User: The target is a STAS domain-containing protein from Actinomadura.

Target sequence: MMGRDRADPTAAVRNGVRTVGRDTRGDSHGSGSMAGLRLEPLSQNTGLAVSGQIDVRSRDLWESALERLADAGPPEIRLELAELETVDAGGAAALVAAADRLDGGGRVVLCDPPRALCRILQVLWPDATGIEVWGQ

Starting minibinder sequence: SDEEREIFERAKNTDDPEEAADLYIELFRRLFPGYSEEVQRSFLESLADLVNPEKKESILAALRKKIQ

Co-folded model of the target and the binder:
């Protein structure tokens, strides 16, 4: 069980998570504005399909998307991770922060996460609560 | 595993930034066998950011020397 650490809820509070980071026109800008991460809203805005890389270049996109979902206060944030290629400790921290922001009123569900993400969570946040892994 | 968690806890609690950097590099190798140096740098920098803020800059300095 993860201890209760509060997430910082400074993200924009708009209900705009439906298309956050999914803008496919942006991933071929030539200026690298997408940073290799794609986020597509799941149906009914219940979560995100995630592909590419979560690292320092994509950190702001990732954190903002999770913050918007958590701010909505849903009973479940579902993340489809089968196409996620890489994740770093900061990316995992954002998941923990999202679960903390739900504060027991909901859960973050990781569907088909890369093994590295599960190991990061087990090592760095062994007492984390509010995060469930499906499809291992 | 218990070994990775022990490495992390020791790195988090040591007052020696060189020791912390060495332990975080070892932790990375155990978690991500075969990853590139760029992924290593990103992970280690994000990890130092999460650790005790008072030690962050000294640990980052030690990490930069060890991973270029």
């Amino acid at each position: 069980m993860m201890g209760r650490d509060r997430a910082d809820p400074t993200a924009a509070v708009r209900n705009g998570v439906r298309t956050v980071g999914r803008d496919t026109r942006g991933d071929s800008h030539g200026s690298g504005s997408m940073a290799g991460l794609r986020l597509e809203p799941l149906s009914q805005n219940t979560g995100l399909a995630v592909s590419g890389q979560i690292d320092v270049r994509s950190r702001d996109l990732w954190e903002s998307a999770l913050e918007r979902l958590a701010d909505a206060g849903p009973p479940e944030i579902r993340l489809e991770l089968a196409e996620l290629e890489t994740v770093d400790a900061g990316g995992a921290a954002a998941l923990v922060a999202a679960a903390d922001r739900l504060d027991g009123g909901g859960r973050v569900v990781l569907c088909d996460p890369p093994r590295a993400l599960c190991r990061i969570l087990q090592v760095l946040w062994p007492d984390a609560t509010g995060i469930e892994v499906w499809g291992q | 595993s218990d070994e990775e968690r022990e490495i992390f806890e020791r790195a988090k609690n040591t007052d020696d930034p060189e020791e912390a950097a060495d332990l975080y590099i070892e932790l990375f190798r155990r978690l991500f066998p075969g990853y590139s140096e760029e992924v290593q740098r990103s992970f280690l920098e994000s990890l130092a950011d999460l650790v005790n803020p008072e030690k962050k800059e000294s640990i980052l300095a030690a990490l930069r020397k060890k991973i270029q």

Reply: However plausible they seem, all structures and binding effects here are predicted, not measured.

User: What happens with tyrosine in place of the binder's Arg5 and lysine in place of its Arg30?

Reply: This candidate underperforms the starting sequence in silico. Arg5, in helix 1, rests against the target's Val123 and Pro126, while Arg30, in helix 2, grazes its Arg119. The candidate has no reliable placement, so neither substitution can be singled out.

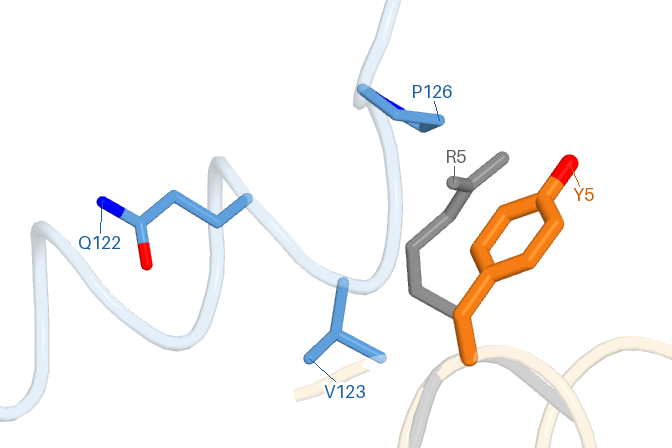
Tyrosine in place of Arg5, overlaid on the earlier pose near Gln122, Val123 and Pro126, with the old side chain gray, the new orange and target residues blue. These views use one predicted model apiece and draw its polar contacts as dashes; the text goes by what most predictions agree on, which may be fewer bonds.

User: What about isoleucine in place of Leu27 and alanine in place of Ser42?

Reply: By the model, binding is less likely. Leu27, in helix 2, meets the target's Val123, and Ser42, in helix 3, hydrogen-bonds to its Asp88. The new pose is uncertain, but alanine's missing hydroxyl may contribute.

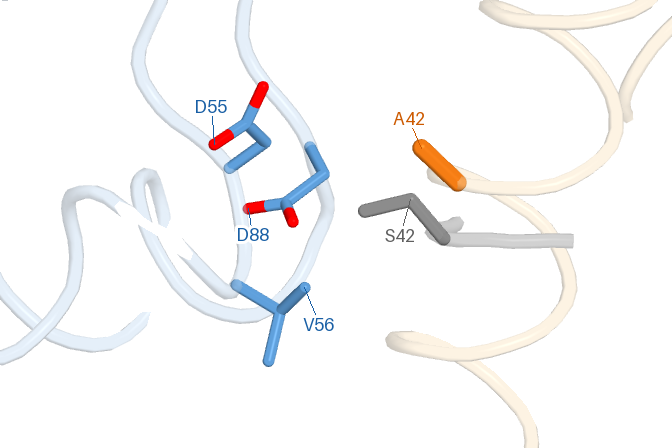
Alanine in place of Ser42, with the target's Asp55, Val56 and Asp88.

User: Lysine in place of Glu4, with phenylalanine in place of Leu31?

Reply: The pair underperforms in silico. Glu4 forms a salt bridge with the target's Arg119, and Leu31 lies against the same arginine. No dependable pose emerges; lysine might repel that positive charge, and phenylalanine might crowd it.

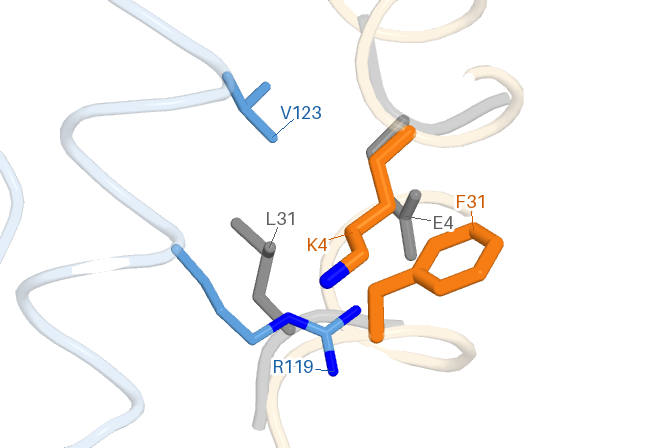
Lysine in place of Glu4 and phenylalanine in place of Leu31, overlaid on the earlier pose near the target's Arg119 and Val123.

User: And isoleucine in place of Leu27, with valine in place of Phe43?

Reply: This candidate is less likely to bind, by the model. Leu27 touches the target's Val123, while Phe43, in helix 3, spans its Asp88, Ala89 and Ile120. Valine may be too short to do the same, though the pose is unresolved and either substitution could matter.

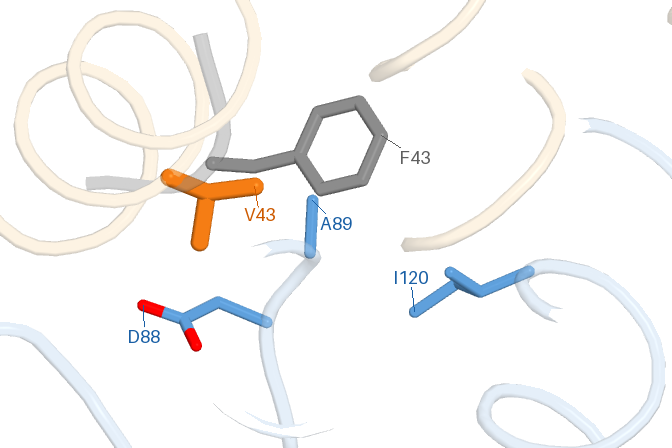
Valine in place of Phe43, with the target's Asp88, Ala89 and Ile120.

User: How about aspartate in place of Glu4 and asparagine in place of Asp49?

Reply: It outperforms in silico and becomes the parent sequence. The shorter Asp4 gives up the salt bridge to the target's Arg119 and only brushes its Val123. Position 49 has no stable target contact either way, so the contacts leave the gain unexplained.

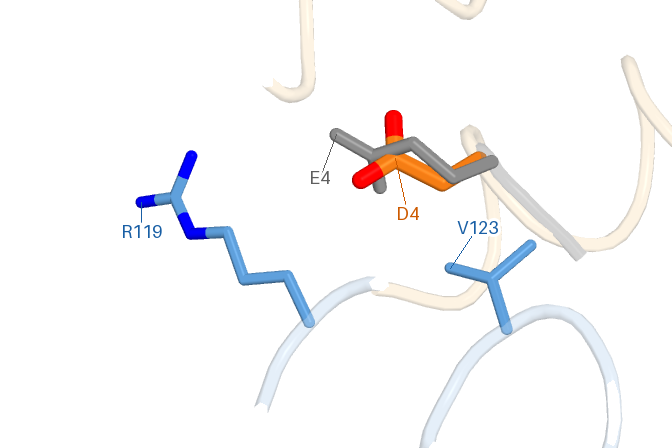
Aspartate in place of Glu4, with the target's Arg119 and Val123.

User: Phenylalanine in place of Ser46, plus leucine in place of Ala48?

Reply: By the model, binding is far less likely. Ser46, in helix 3, hydrogen-bonds to the target's backbone at Ala89 and Gly90, while Ala48 makes no lasting contact. The candidate cannot be placed reliably, but a bulky ring plausibly fits poorly so near that backbone.

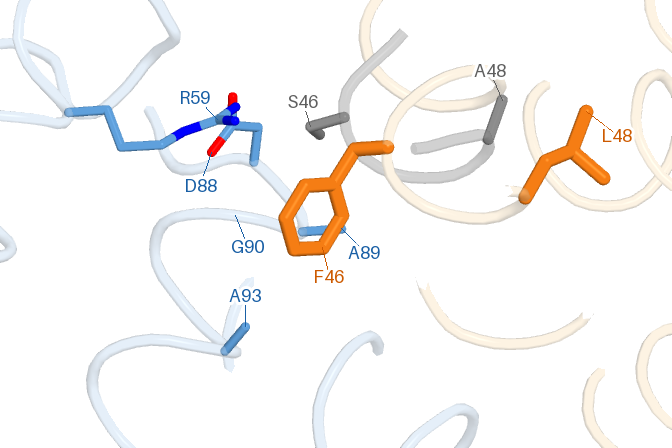
Phenylalanine in place of Ser46 and leucine in place of Ala48, with the target's Asp88, Ala89 and Gly90.

User: What does proline in place of Ser46 do alone?

Reply: It underperforms in silico by a wide margin, leaving no trustworthy pose. Proline cannot reproduce serine's hydrogen bonding to the target's backbone and probably disturbs helix 3.

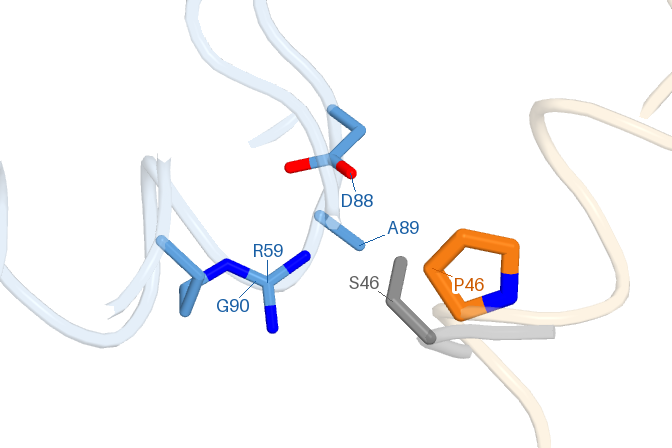
Proline in place of Ser46, with the target's Asp88, Ala89 and Gly90.

User: Aspartate in place of Leu31?

Reply: The model makes this candidate less likely to bind. Leu31 leans on the target's Arg119, and without it the pose is uncertain. Although aspartate offers an opposite charge, this site seems to prefer a fitted nonpolar side chain, perhaps against arginine's hydrocarbon stalk.

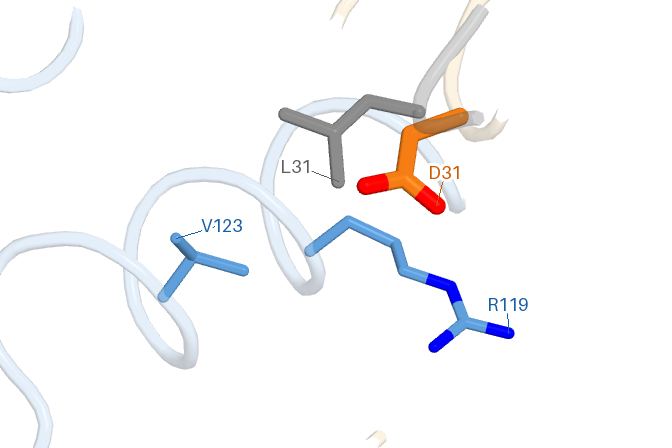
Aspartate in place of Leu31, with the target's Arg119 and Val123.

User: Alanine in place of Val39?

Reply: This outperforms in silico and joins the parent sequence. Both side chains, in helix 3, only skim the target's Thr86, so the contacts offer no explanation. Alanine's greater preference for helices might help.

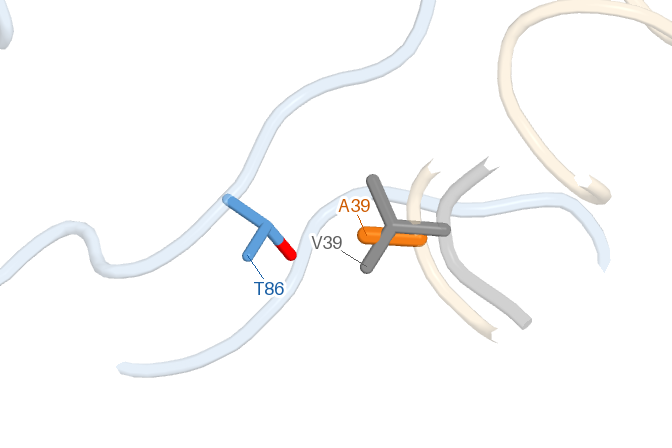
Alanine in place of Val39, with the target's Thr86.

User: What about glutamate in place of Asp4 and isoleucine in place of Leu50?

Reply: Together they underperform sharply in silico. Glu4 regains the salt bridge with the target's Arg119. In helix 3, however, Leu50 covers the target's Ala89, Ala93 and Trp125, whereas Ile50 reaches only Ala89. That lost nonpolar contact may contribute, but the substitutions are not separated here.

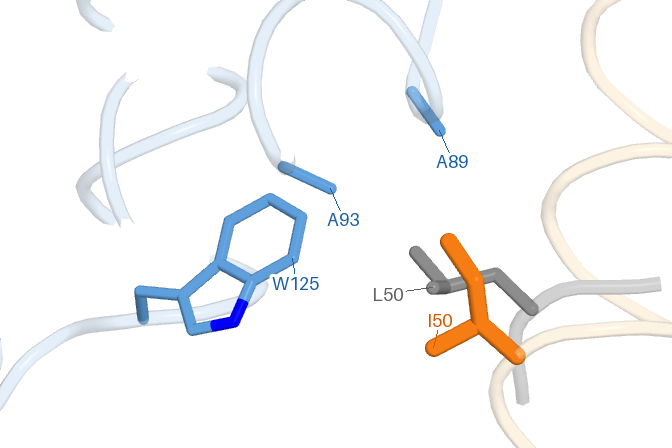
Isoleucine in place of Leu50, with the target's Ala89, Ala93 and Trp125.

User: Glutamate in place of Pro33, with threonine in place of Ser46?

Reply: This candidate is much less likely to bind, by the model. Loop position 33 stays clear of the target. Thr46 touches the target's Ala89 and Gly90 but lacks serine's hydrogen bond to the Ala89 backbone. The binder shifts, parting its Phe32 from the target's Ala116 and its Phe43 from the target's Asp88 and Ile120. Even an added methyl may be too much here, though Glu33 could share responsibility.

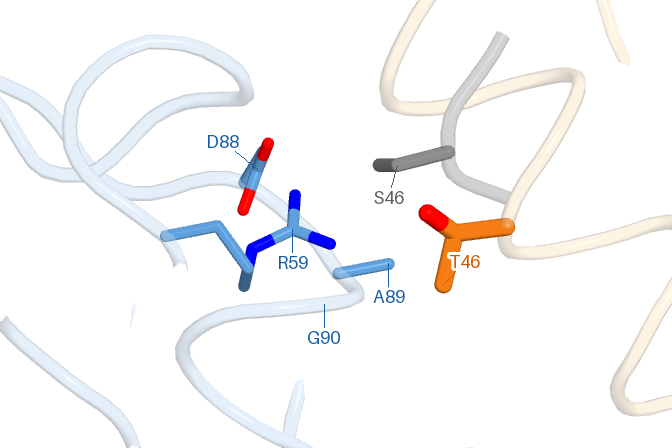
Threonine in place of Ser46, with the target's Asp88, Ala89 and Gly90.

User: Tryptophan in place of Phe8 and proline in place of Leu27?

Reply: In silico, they underperform. Trp8 keeps helix 1 against the target's Val123 and Leu124, and Pro27 retains the Val123 contact while adding a backbone hydrogen bond to the target's Arg119. The binder's Arg5 and Phe28 gain contacts, but its Phe32 leaves the target's Ala116, and its Phe43 and Leu47 leave the target's Ala89. Those losses, or proline straining helix 2, may outweigh the gains.

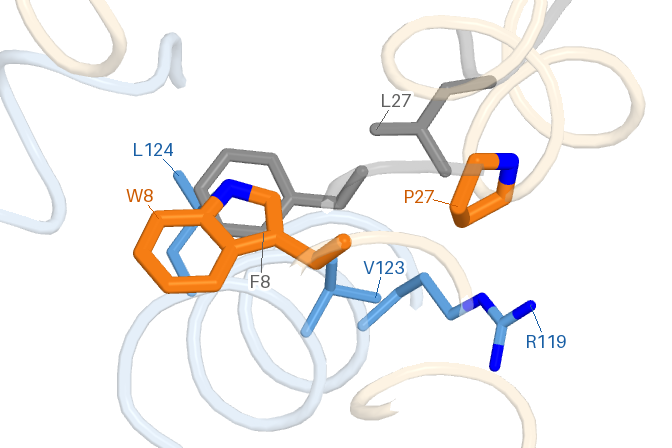
Tryptophan in place of Phe8 and proline in place of Leu27, with the target's Arg119, Val123 and Leu124.

User: Leucine in place of Phe43, with asparagine in place of Ser46?

Reply: Binding becomes far less likely, by the model. Both original residues meet the target's Asp88 and Ala89, and Phe43 also reaches its Ile120. With no settled pose, losing the ring and enlarging the serine both remain suspects.

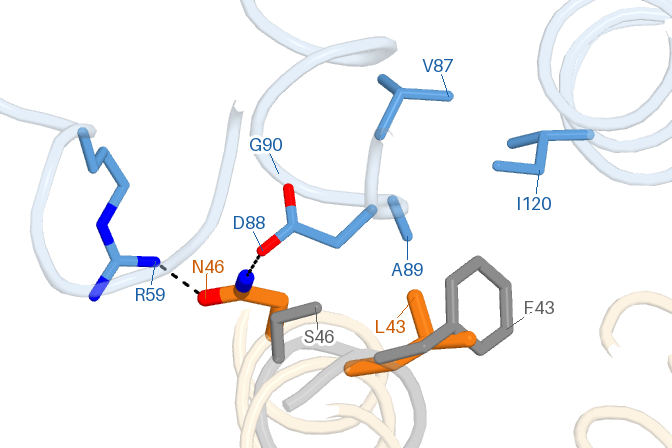
Leucine in place of Phe43 and asparagine in place of Ser46, with the target's Asp88, Ala89, Gly90 and Ile120.

User: Glutamine in place of Phe32 and proline in place of Tyr35?

Reply: This candidate strongly outperforms in silico and becomes the parent sequence. In the binder's loop, Phe32 sits against the target's Ala116 and Ile120, and Tyr35 against its Thr86; their replacements merely graze Ala116 and Thr86. The binder shifts, bringing Leu31 onto the target's Ile120, Ser42 onto its Asp55, and Pro33 into a backbone-to-backbone hydrogen bond with its Val87. Shedding both rings may let the loop seat better, though neither substitution can take sole credit.

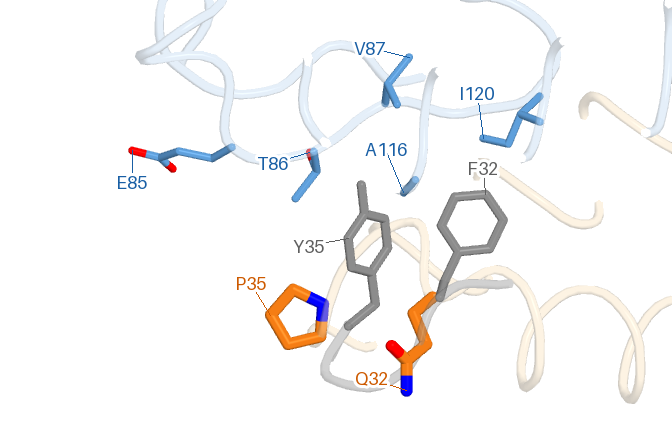
Glutamine in place of Phe32 and proline in place of Tyr35, with the target's Thr86, Val87, Ala116 and Ile120.

User: Aspartate in place of Asn49, with isoleucine in place of Leu50?

Reply: It performs about the same in silico, so the parent sequence stays. Position 49 still has no steady partner. Ile50 loses the target's Ala93 but now keeps its Trp125 as well as Ala89.

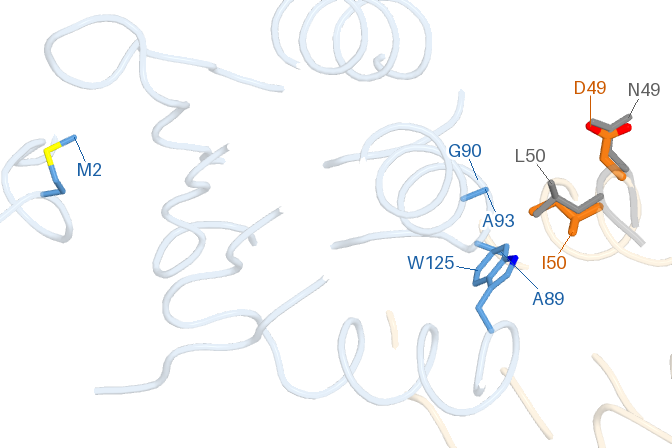
Aspartate in place of Asn49 and isoleucine in place of Leu50, with the target's Ala89, Ala93 and Trp125.

User: Proline in place of Ser58?

Reply: By the model, binding is about as likely, and the substitution is not kept. Neither residue engages the target from this site in helix 4.

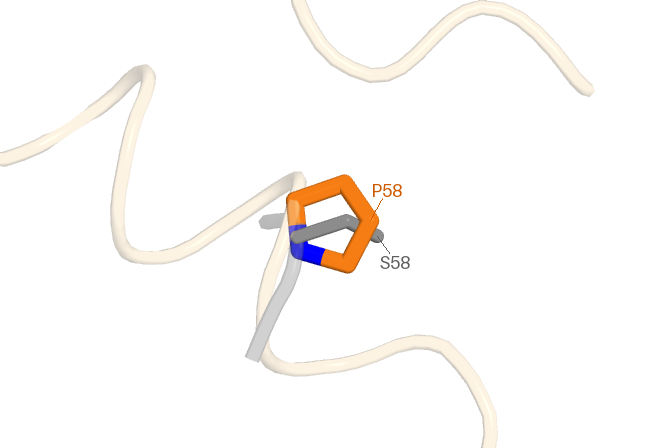
Proline in place of Ser58, with no target residue close enough to draw.

User: Isoleucine in place of Leu50, with lysine in place of Glu54?

Reply: This roughly ties the parent sequence in silico and is set aside. Ile50 again holds the target's Ala89 and Trp125 without Ala93, and loop position 54 makes no regular contact with either charge.

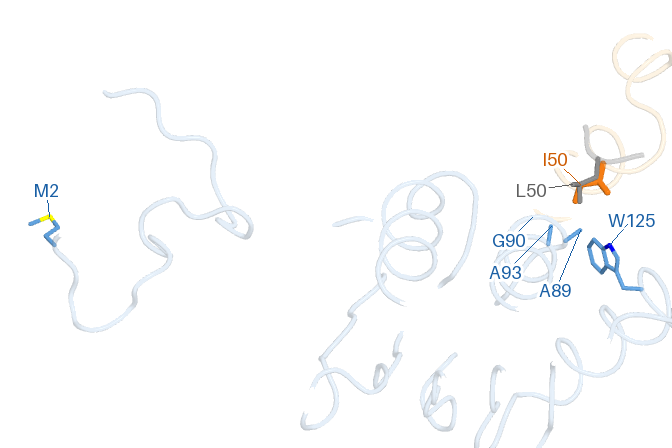
Isoleucine in place of Leu50, with the target's Ala89, Ala93 and Trp125.

User: And isoleucine in place of Leu50 alone?

Reply: It is about equally likely to bind, by the model, so leucine stays. The target's Ala93 contact appears dispensable while Ala89 and Trp125 remain covered. The earlier steep drop may therefore reflect the accompanying Glu4 or the older pose.

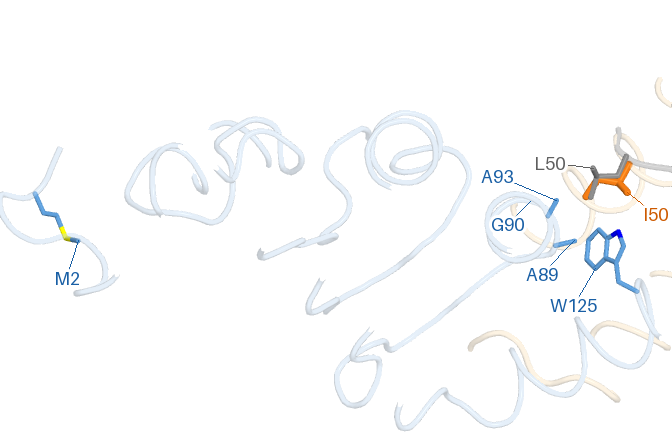
Isoleucine alone in place of Leu50, with the target's Ala89, Ala93 and Trp125.

User: Which sequence is best overall?

Reply: The parent sequence carrying Asp4, Gln32, Pro35, Ala39 and Asn49 far outperforms the start in silico, with a confidently predicted interface.

Final sequence: SDEDREIFERAKNTDDPEEAADLYIELFRRLQPGPSEEAQRSFLESLANLVNPEKKESILAALRKKIQ

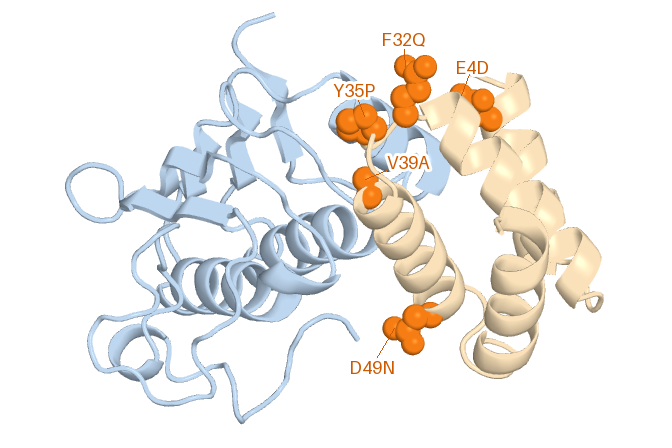
The final complex, with the target pale blue, the binder pale orange and side chains that differ from the start as orange spheres.

User: What does this target want from a binder?

Reply: The predictions favor nonpolar cover for the target's Ala89, Ile120, Val123, Leu124 and Trp125, supplied by the binder's Phe8, Leu31, Phe43 and Leu47, with leucine or isoleucine at 50. They favor small polar side chains alongside: Ser46 hydrogen-bonds to the target's backbone at Ala89 and Gly90, and Ser42 to its Asp88 and Val56 backbone. In the final model, the binder's Asp4 and Glu38 also form salt bridges with the target's Arg119 and Arg57, respectively, and the Gln32 and Pro35 pair accompanies backbone pairing with the target's Val87.

Single substitutions argue against proline at binder position 46 and aspartate at 31. Paired ones suggest, less firmly, avoiding anything larger than serine at 46, smaller side chains at 43, a positive charge at 4, and keeping both aromatic rings at 32 and 35.